The target is a DUF1488 family protein from Pseudomonadota.

Target sequence: MNHTQNNNNDFRSHNVTVGKYLISPLVRPADDGHYACSVSIRSGTGSATTDRVVRLTQLFRDRIAATEHAVSEGLAWVGGAVSAPRARA

Starting minibinder sequence: SPEEKYERMLILITEILILVAKMILLGKMTKKRFQEILAKIKKAVRAASIKGLEKLLKEVEADYKAAQ

In silico complex, binder last:
Amino acid sequence: MNHTQNNNNDFRSHNVTVGKYLISPLVRPADDGHYACSVSIRSGTGSATTDRVVRLTQLFRDRIAATEHAVSEGLAWVGGAVSAPRARA
Amino acid sequence: SPEEKYERMLILITEILILVAKMILLGKMTKKRFQEILAKIKKAVRAASIKGLEKLLKEVEADYKAAQ
């Protein structure tokens, strides 16, 4: 018990699962007290996983706003991927 | 504390978006409703309003119940 669970909660992240996709916000400090964000969209399981990371251009003064934006952009991407034929190239 | 408020807001946002994700998989999330939910999240975050996020979570939970 003494050296337990430190690693067991290492992913207390605000990830969102959509079917086979895992959406992970990536928020980091930028200059001047702003936050930059990216979103990782992982697909698949085990050795067949793919990972798409999208660097988002908007900066945020609020880390919560950056996190919400990243997850929502990932959801928008996945929603297009699962709900409609890809008519566009 | 400010840290506890921050974490609580992120938990609520994540719970809302998980429900949206479930409705996307069911084919029960329109683009219009998705954008409305996002706008409400952004408004609540700008106001630092846990109560706003809790109200929205209840609305989206009702959407999900109706979608099943």

All structures here, and all gains, losses or ties in binding, are computed rather than measured.

## Trial 1: L10K and L17I

Relative to the starting design, our first running best, L10K with L17I is predicted to strongly disfavor complex formation. Both leucines sit on binder helix 1, Leu10 against target His14, Ile64 and Thr67, and Leu17 against target Val71 and Leu75. The variant has no reliable pose. Burying a lysine could be costly, as could β-branching at position 17.

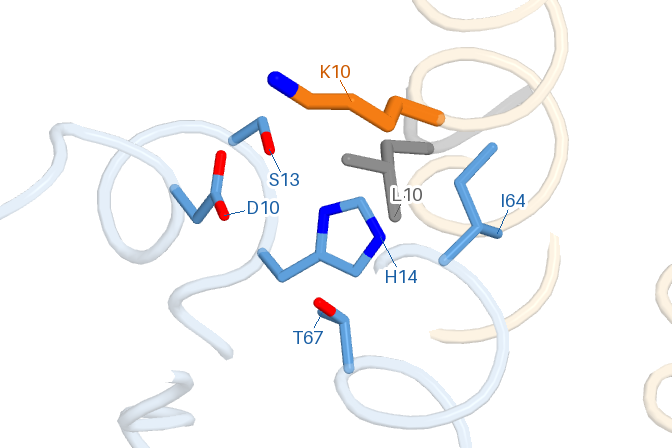
L10K near target His14, Ile64 and Thr67, with the old side chain gray, the new one orange and target residues blue. Throughout, dashed lines are the polar contacts of just the one model drawn; only those that persist from model to model count as bonds in the text.

## Trial 2: I24V and F34Q

I24V with F34Q is computed to be sharply affinity-reducing. Binder Ile24 only grazes target Leu75, Gly79 and Val82, whereas Phe34, on binder helix 2, rests on target Leu75 and Ala76. Both substitutions remove hydrophobic surface, but with no dependable model of the complex we cannot divide the blame.

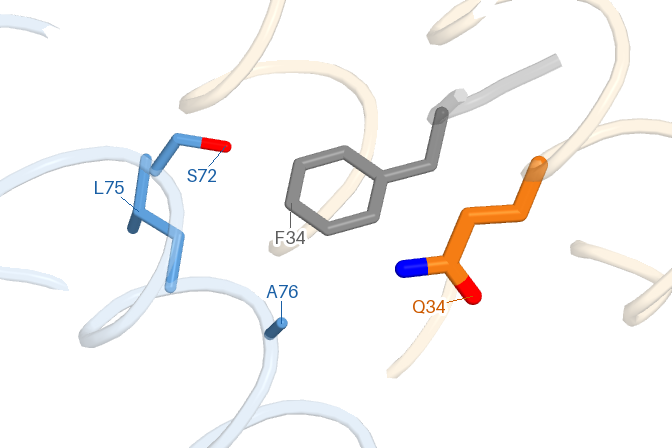
F34Q beside target Ser72, Leu75 and Ala76.

## Trial 3: V45A

The predicted affinity of the V45A variant comes out behind the running best. Val45, on binder helix 2, leans on target Ile64, which alanine scarcely reaches. The two missing methyl groups probably supply useful hydrophobic packing.

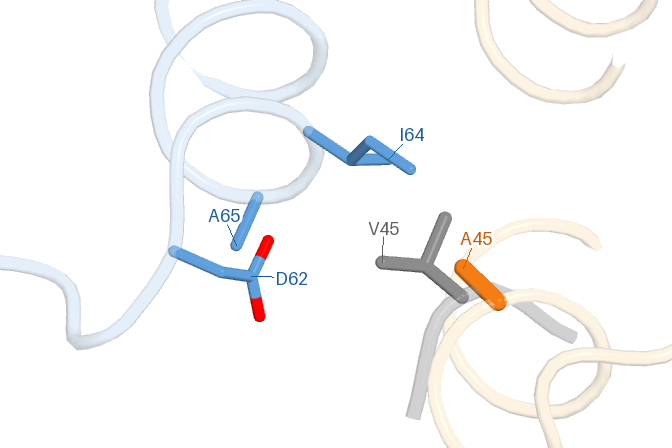
V45A beside target Asp62, Ile64 and Ala65.

## Trial 4: L17V and A21F

Under L17V and A21F, the interface is expected to become much weaker. Binder Ala21 lies against target Val18, where a phenyl ring may not fit, and valine may fall short of target Val71 and Leu75. The variant cannot be placed convincingly, so both ideas are inferences.

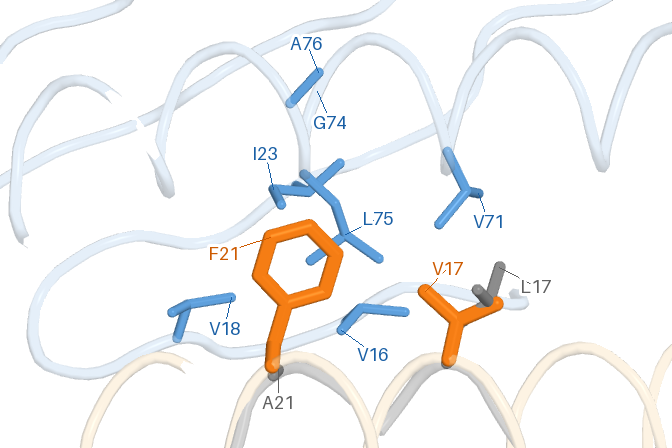
A21F and L17V laid onto the running best's pose, near target Val18, Val71 and Leu75.

## Trial 5: I24V

With I24V alone, predicted binding goes down steeply, and no trustworthy pose remains. The binder isoleucine's light contacts with target Leu75, Gly79 and Val82 do not explain why one methyl group matters so much. This substitution could account for trial 2 by itself, leaving the effect of F34Q open.

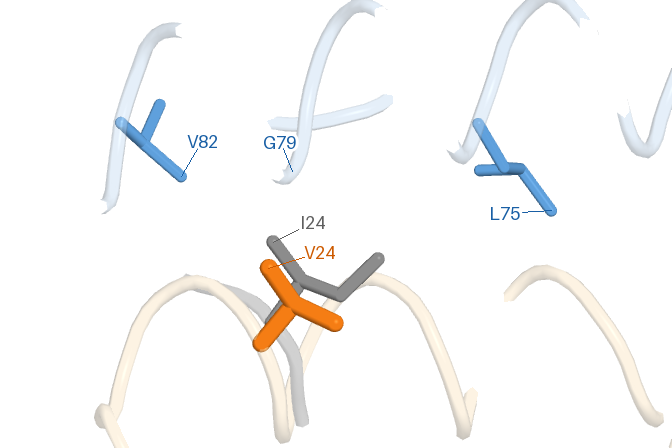
I24V beside target Leu75, Gly79 and Val82.

## Trial 6: L10E and L25Y

In the prediction, L10E with L25Y seems to disfavor complex formation, and the binding mode is uncertain. Glutamate puts a charge where binder Leu10 meets target Ile64 and its neighbors, which may carry a desolvation cost. Tyrosine adds bulk where binder Leu25 covers target Val18 and Gly19.

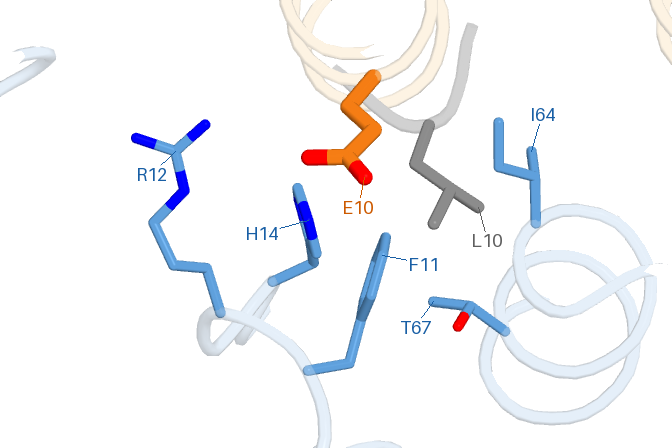
L10E beside target His14, Ile64 and Thr67.

## Trial 7: A21D

A21D is modelled as severely affinity-reducing. There is no credible pose to inspect, but the binder alanine's contact with target Val18 suggests a reason: a larger, charged side chain would shed water to face a hydrocarbon that offers no hydrogen bonds.

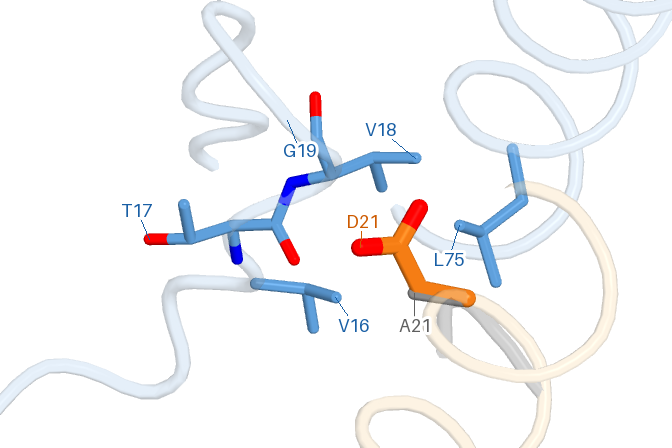
A21D laid onto the running best's pose, near target Val16, Val18 and Leu75.

## Trial 8: L10Q and I24V

Set against the running best, L10Q with I24V comes out far behind in computed affinity, without a settled pose. Glutamine may be a poor substitute for leucine against target Ile64, but I24V already causes a large loss alone, so we learn little about binder position 10.

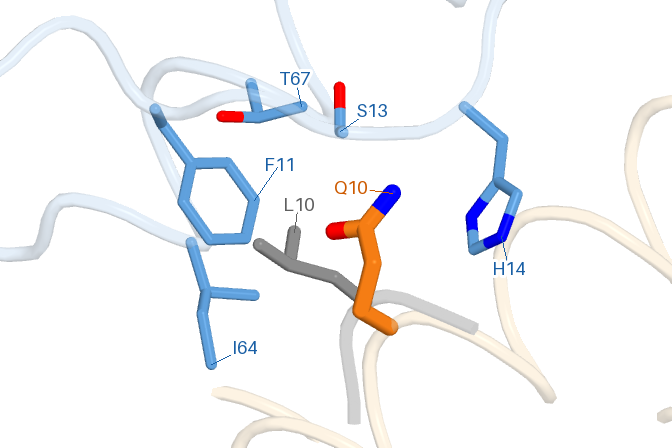
L10Q beside target His14, Ile64 and Thr67.

## Trial 9: L25F and F34I

L25F and F34I are expected to make the interface much weaker. The binder gains a ring at the position facing target Val18 and Gly19 and loses the one covering target Leu75 and Ala76. Either crowding or lost packing is plausible, and the model is too uncertain to choose.

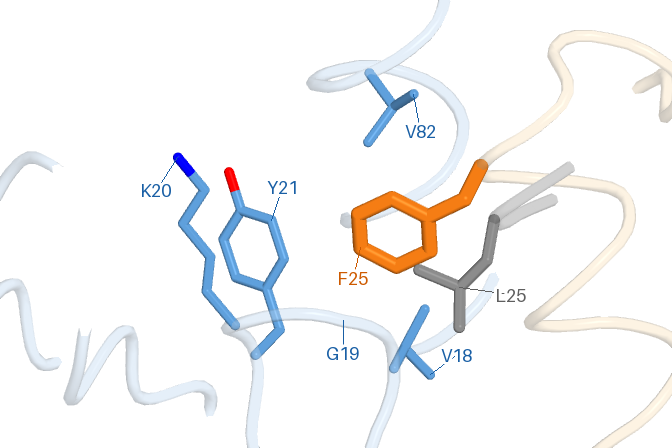
L25F beside target Val18, Gly19 and Tyr21.

## Trial 10: L10R and A21D

With L10R and A21D, modelled binding falls sharply, and no well-defined complex emerges. Charges replace the binder's nonpolar contacts with target Ile64 and Val18. A21D alone suffices for a large loss, so the arginine's contribution is hidden.

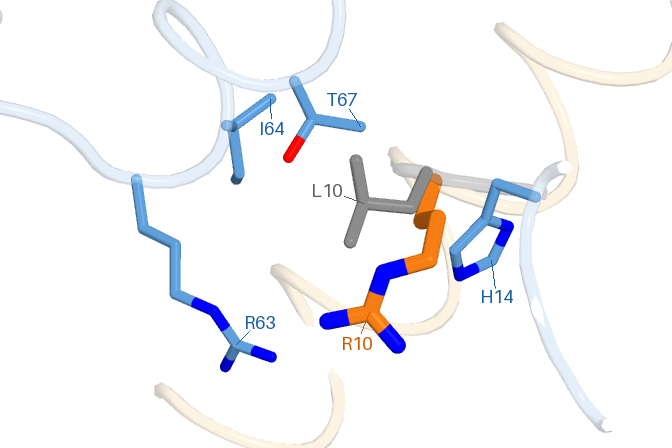
L10R laid onto the running best's pose, near target His14, Arg63, Ile64 and Thr67.

## Trial 11: L17E and L25R

L17E with L25R is predicted to leave complex formation about unchanged, and neither is kept. Binder Glu17 preserves the leucine's packing against target Val71 and Leu75, despite the like charge of target Glu68 nearby. Binder Arg25 retains target Gly19 but gives up target Val18, which binder Ile24 now contacts. Both substitutions may be tolerated, or their effects may cancel.

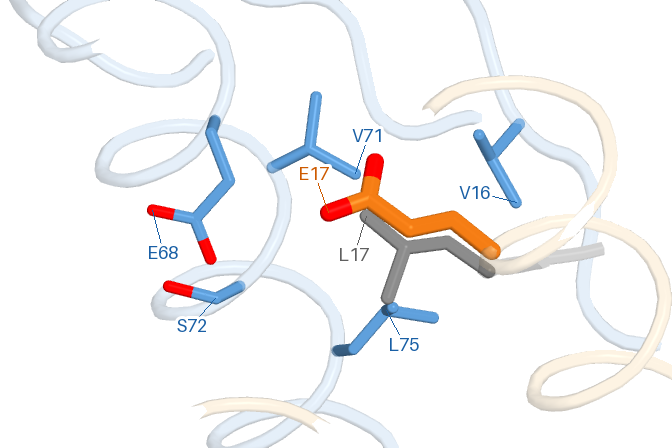
L17E beside target Glu68, Val71 and Leu75.

## Trial 12: Y6Q and F34I

Y6Q with F34I is computed to be strongly affinity-reducing. Tyr6, early in binder helix 1, hydrogen-bonds to target Arg63 and lies against both it and target Ile64. The variant's contacts cannot be assigned with confidence. F34I has now appeared in two large losses, which casts suspicion on it without isolating it.

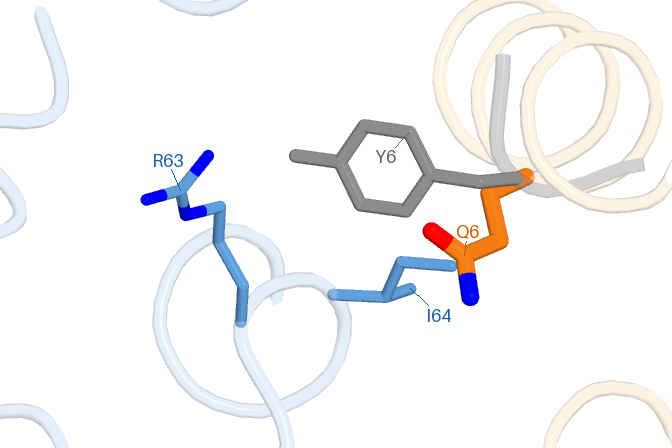
Y6Q beside target Arg63 and Ile64.

## Trial 13: L17Y and V45Y

The predicted affinity of L17Y with V45Y trails the running best. Both binder tyrosines reach further than the residues they replace, Tyr17 hydrogen-bonding to target Glu68 and Tyr45 to target Asp62. However, binder Met9, Leu10 and Ile18 lose their respective contacts with target Ile64, Thr67 and Val16. The added bulk may prop helix 1 away from the surface.

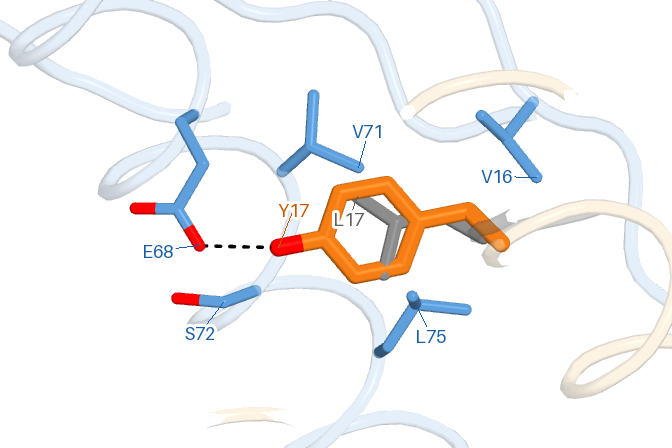
L17Y beside target Glu68, Val71, Ser72 and Leu75.

## Trial 14: Y6E and K42R

Under Y6E and K42R, the interface is expected to become much stronger, and this variant becomes the running best. Binder Glu6 trades the tyrosine's hydrogen bond to target Arg63 for a salt bridge and still touches target Ile64, although target Asp62 puts a like charge nearby. On binder helix 2, Lys42 simply rests against target Glu68, while Arg42 adds a salt bridge to it and a hydrogen bond to target Ser72. Better charge pairing probably explains the gain, though neither substitution can be credited alone.

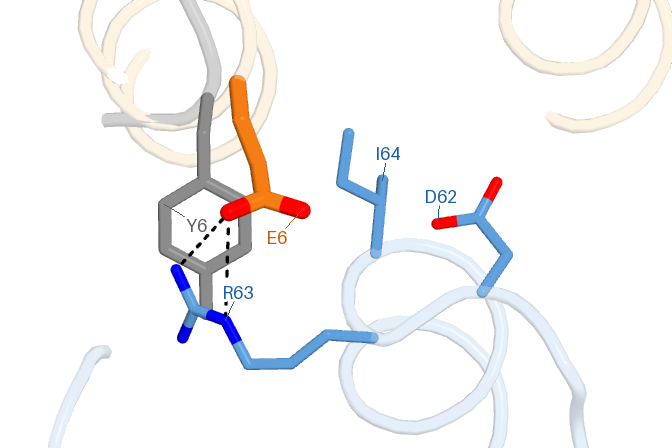
Y6E beside target Asp62, Arg63 and Ile64.

## Trial 15: I11N and L25A

With I11N and L25A added, predicted binding goes up, and both are carried forward. Binder position 11 only brushes target His14 before and after. Binder Ala25 largely withdraws from target Val18 and Gly19, while binder Ile24 settles against that valine. The smaller residue may let the helix seat better, but the asparagine could also contribute.

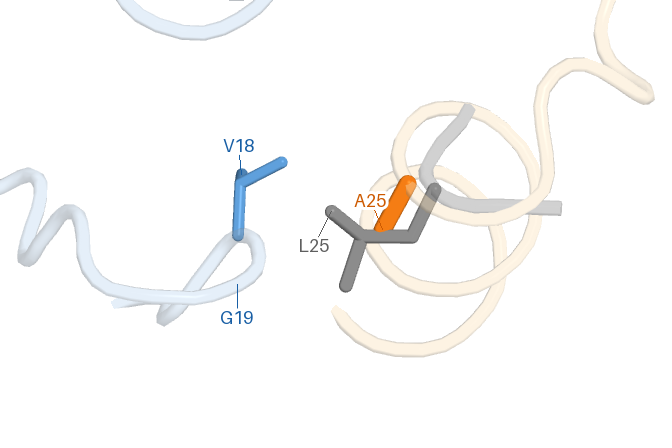
L25A beside target Val18 and Gly19.

## Trial 16: L17H and R42E

Relative to the new running best, L17H with R42E is predicted to disfavor complex formation. Binder His17 keeps the leucine's partners, touches target Glu68 and hydrogen-bonds to target Ser72. Binder Glu42, however, loses the salt bridge to target Glu68 and holds no stable contact, plausibly through repulsion. Binder Val45 gains target Ala65, but packing by binder Thr14, Ile18 and Phe34 diminishes.

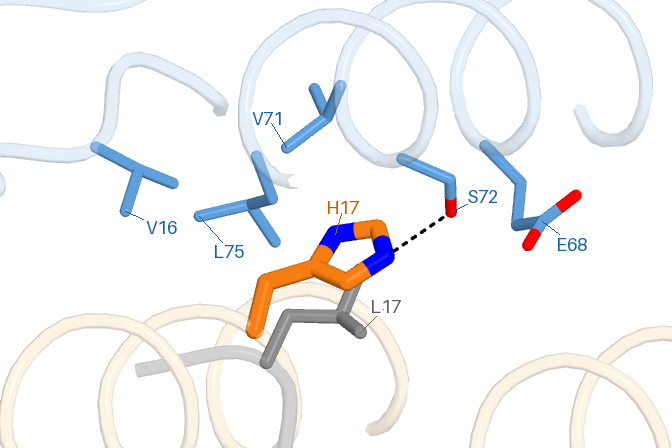
L17H beside target Glu68, Val71, Ser72 and Leu75.

## Trial 17: I18Q

The computed affinity of the I18Q variant comes out ahead of the running best, and the substitution is kept. On binder helix 1, Gln18 preserves the isoleucine's packing against target Val16 and adds hydrogen bonds to target Thr17, including its backbone. The amide probably satisfies exposed polar groups on this strand while the methylenes maintain the nonpolar contact.

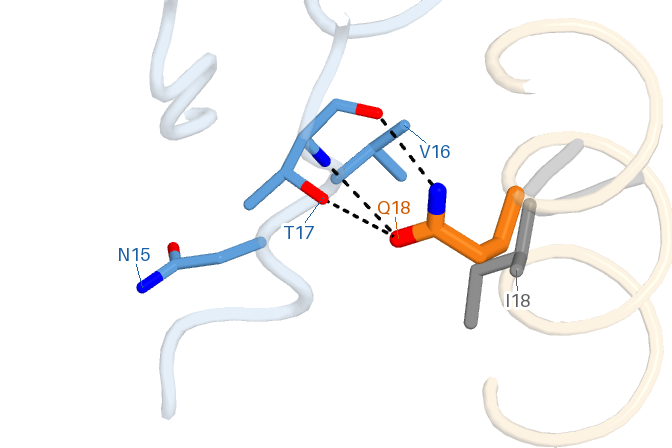
I18Q beside target Asn15, Val16 and Thr17.

## What the target wants

The best design overall carries Y6E, I11N, I18Q, L25A and K42R. It is predicted to bind far better than the start, through a confidently modelled interface.

Final sequence: SPEEKEERMLNLITEILQLVAKMIALGKMTKKRFQEILAKIRKAVRAASIKGLEKLLKEVEADYKAAQ

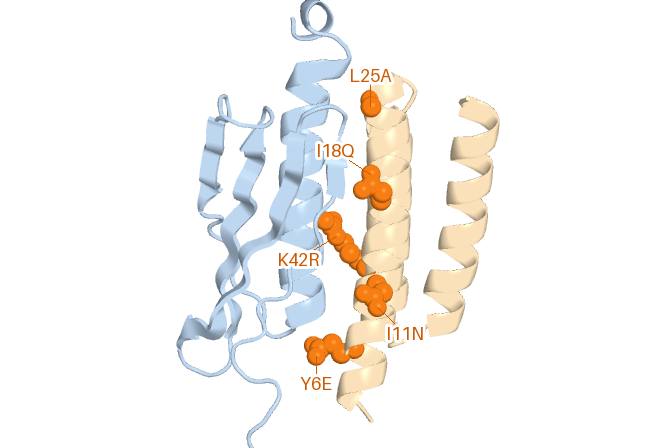
The final complex, with the target pale blue, the binder pale orange and side chains that differ from the start as orange spheres.

The predictions favor a hydrophobic center, with binder Leu10 and Val45 on target Ile64, Leu17 and Phe34 on target Leu75, and Ala21 and Ile24 on target Val18. Single substitutions support alanine over aspartate at binder position 21, isoleucine over valine at 24 and valine over alanine at 45. The evidence for binder Leu10, Leu17 and Phe34 comes only from paired changes, and position 17 accepts glutamate in one pairing.

Around that center, the predictions favor matched polar groups: binder Glu6, Glu7 and Arg42 form salt bridges with target Arg63, Arg12 and Glu68, respectively, and binder Thr14 and Gln18 hydrogen-bond to target His14 and Thr17. Binder position 25 can be small. The models argue against charge at binder position 21 and, more tentatively, against charge at 10, an acid at 42, and large rings that gain hydrogen bonds at the expense of existing packing.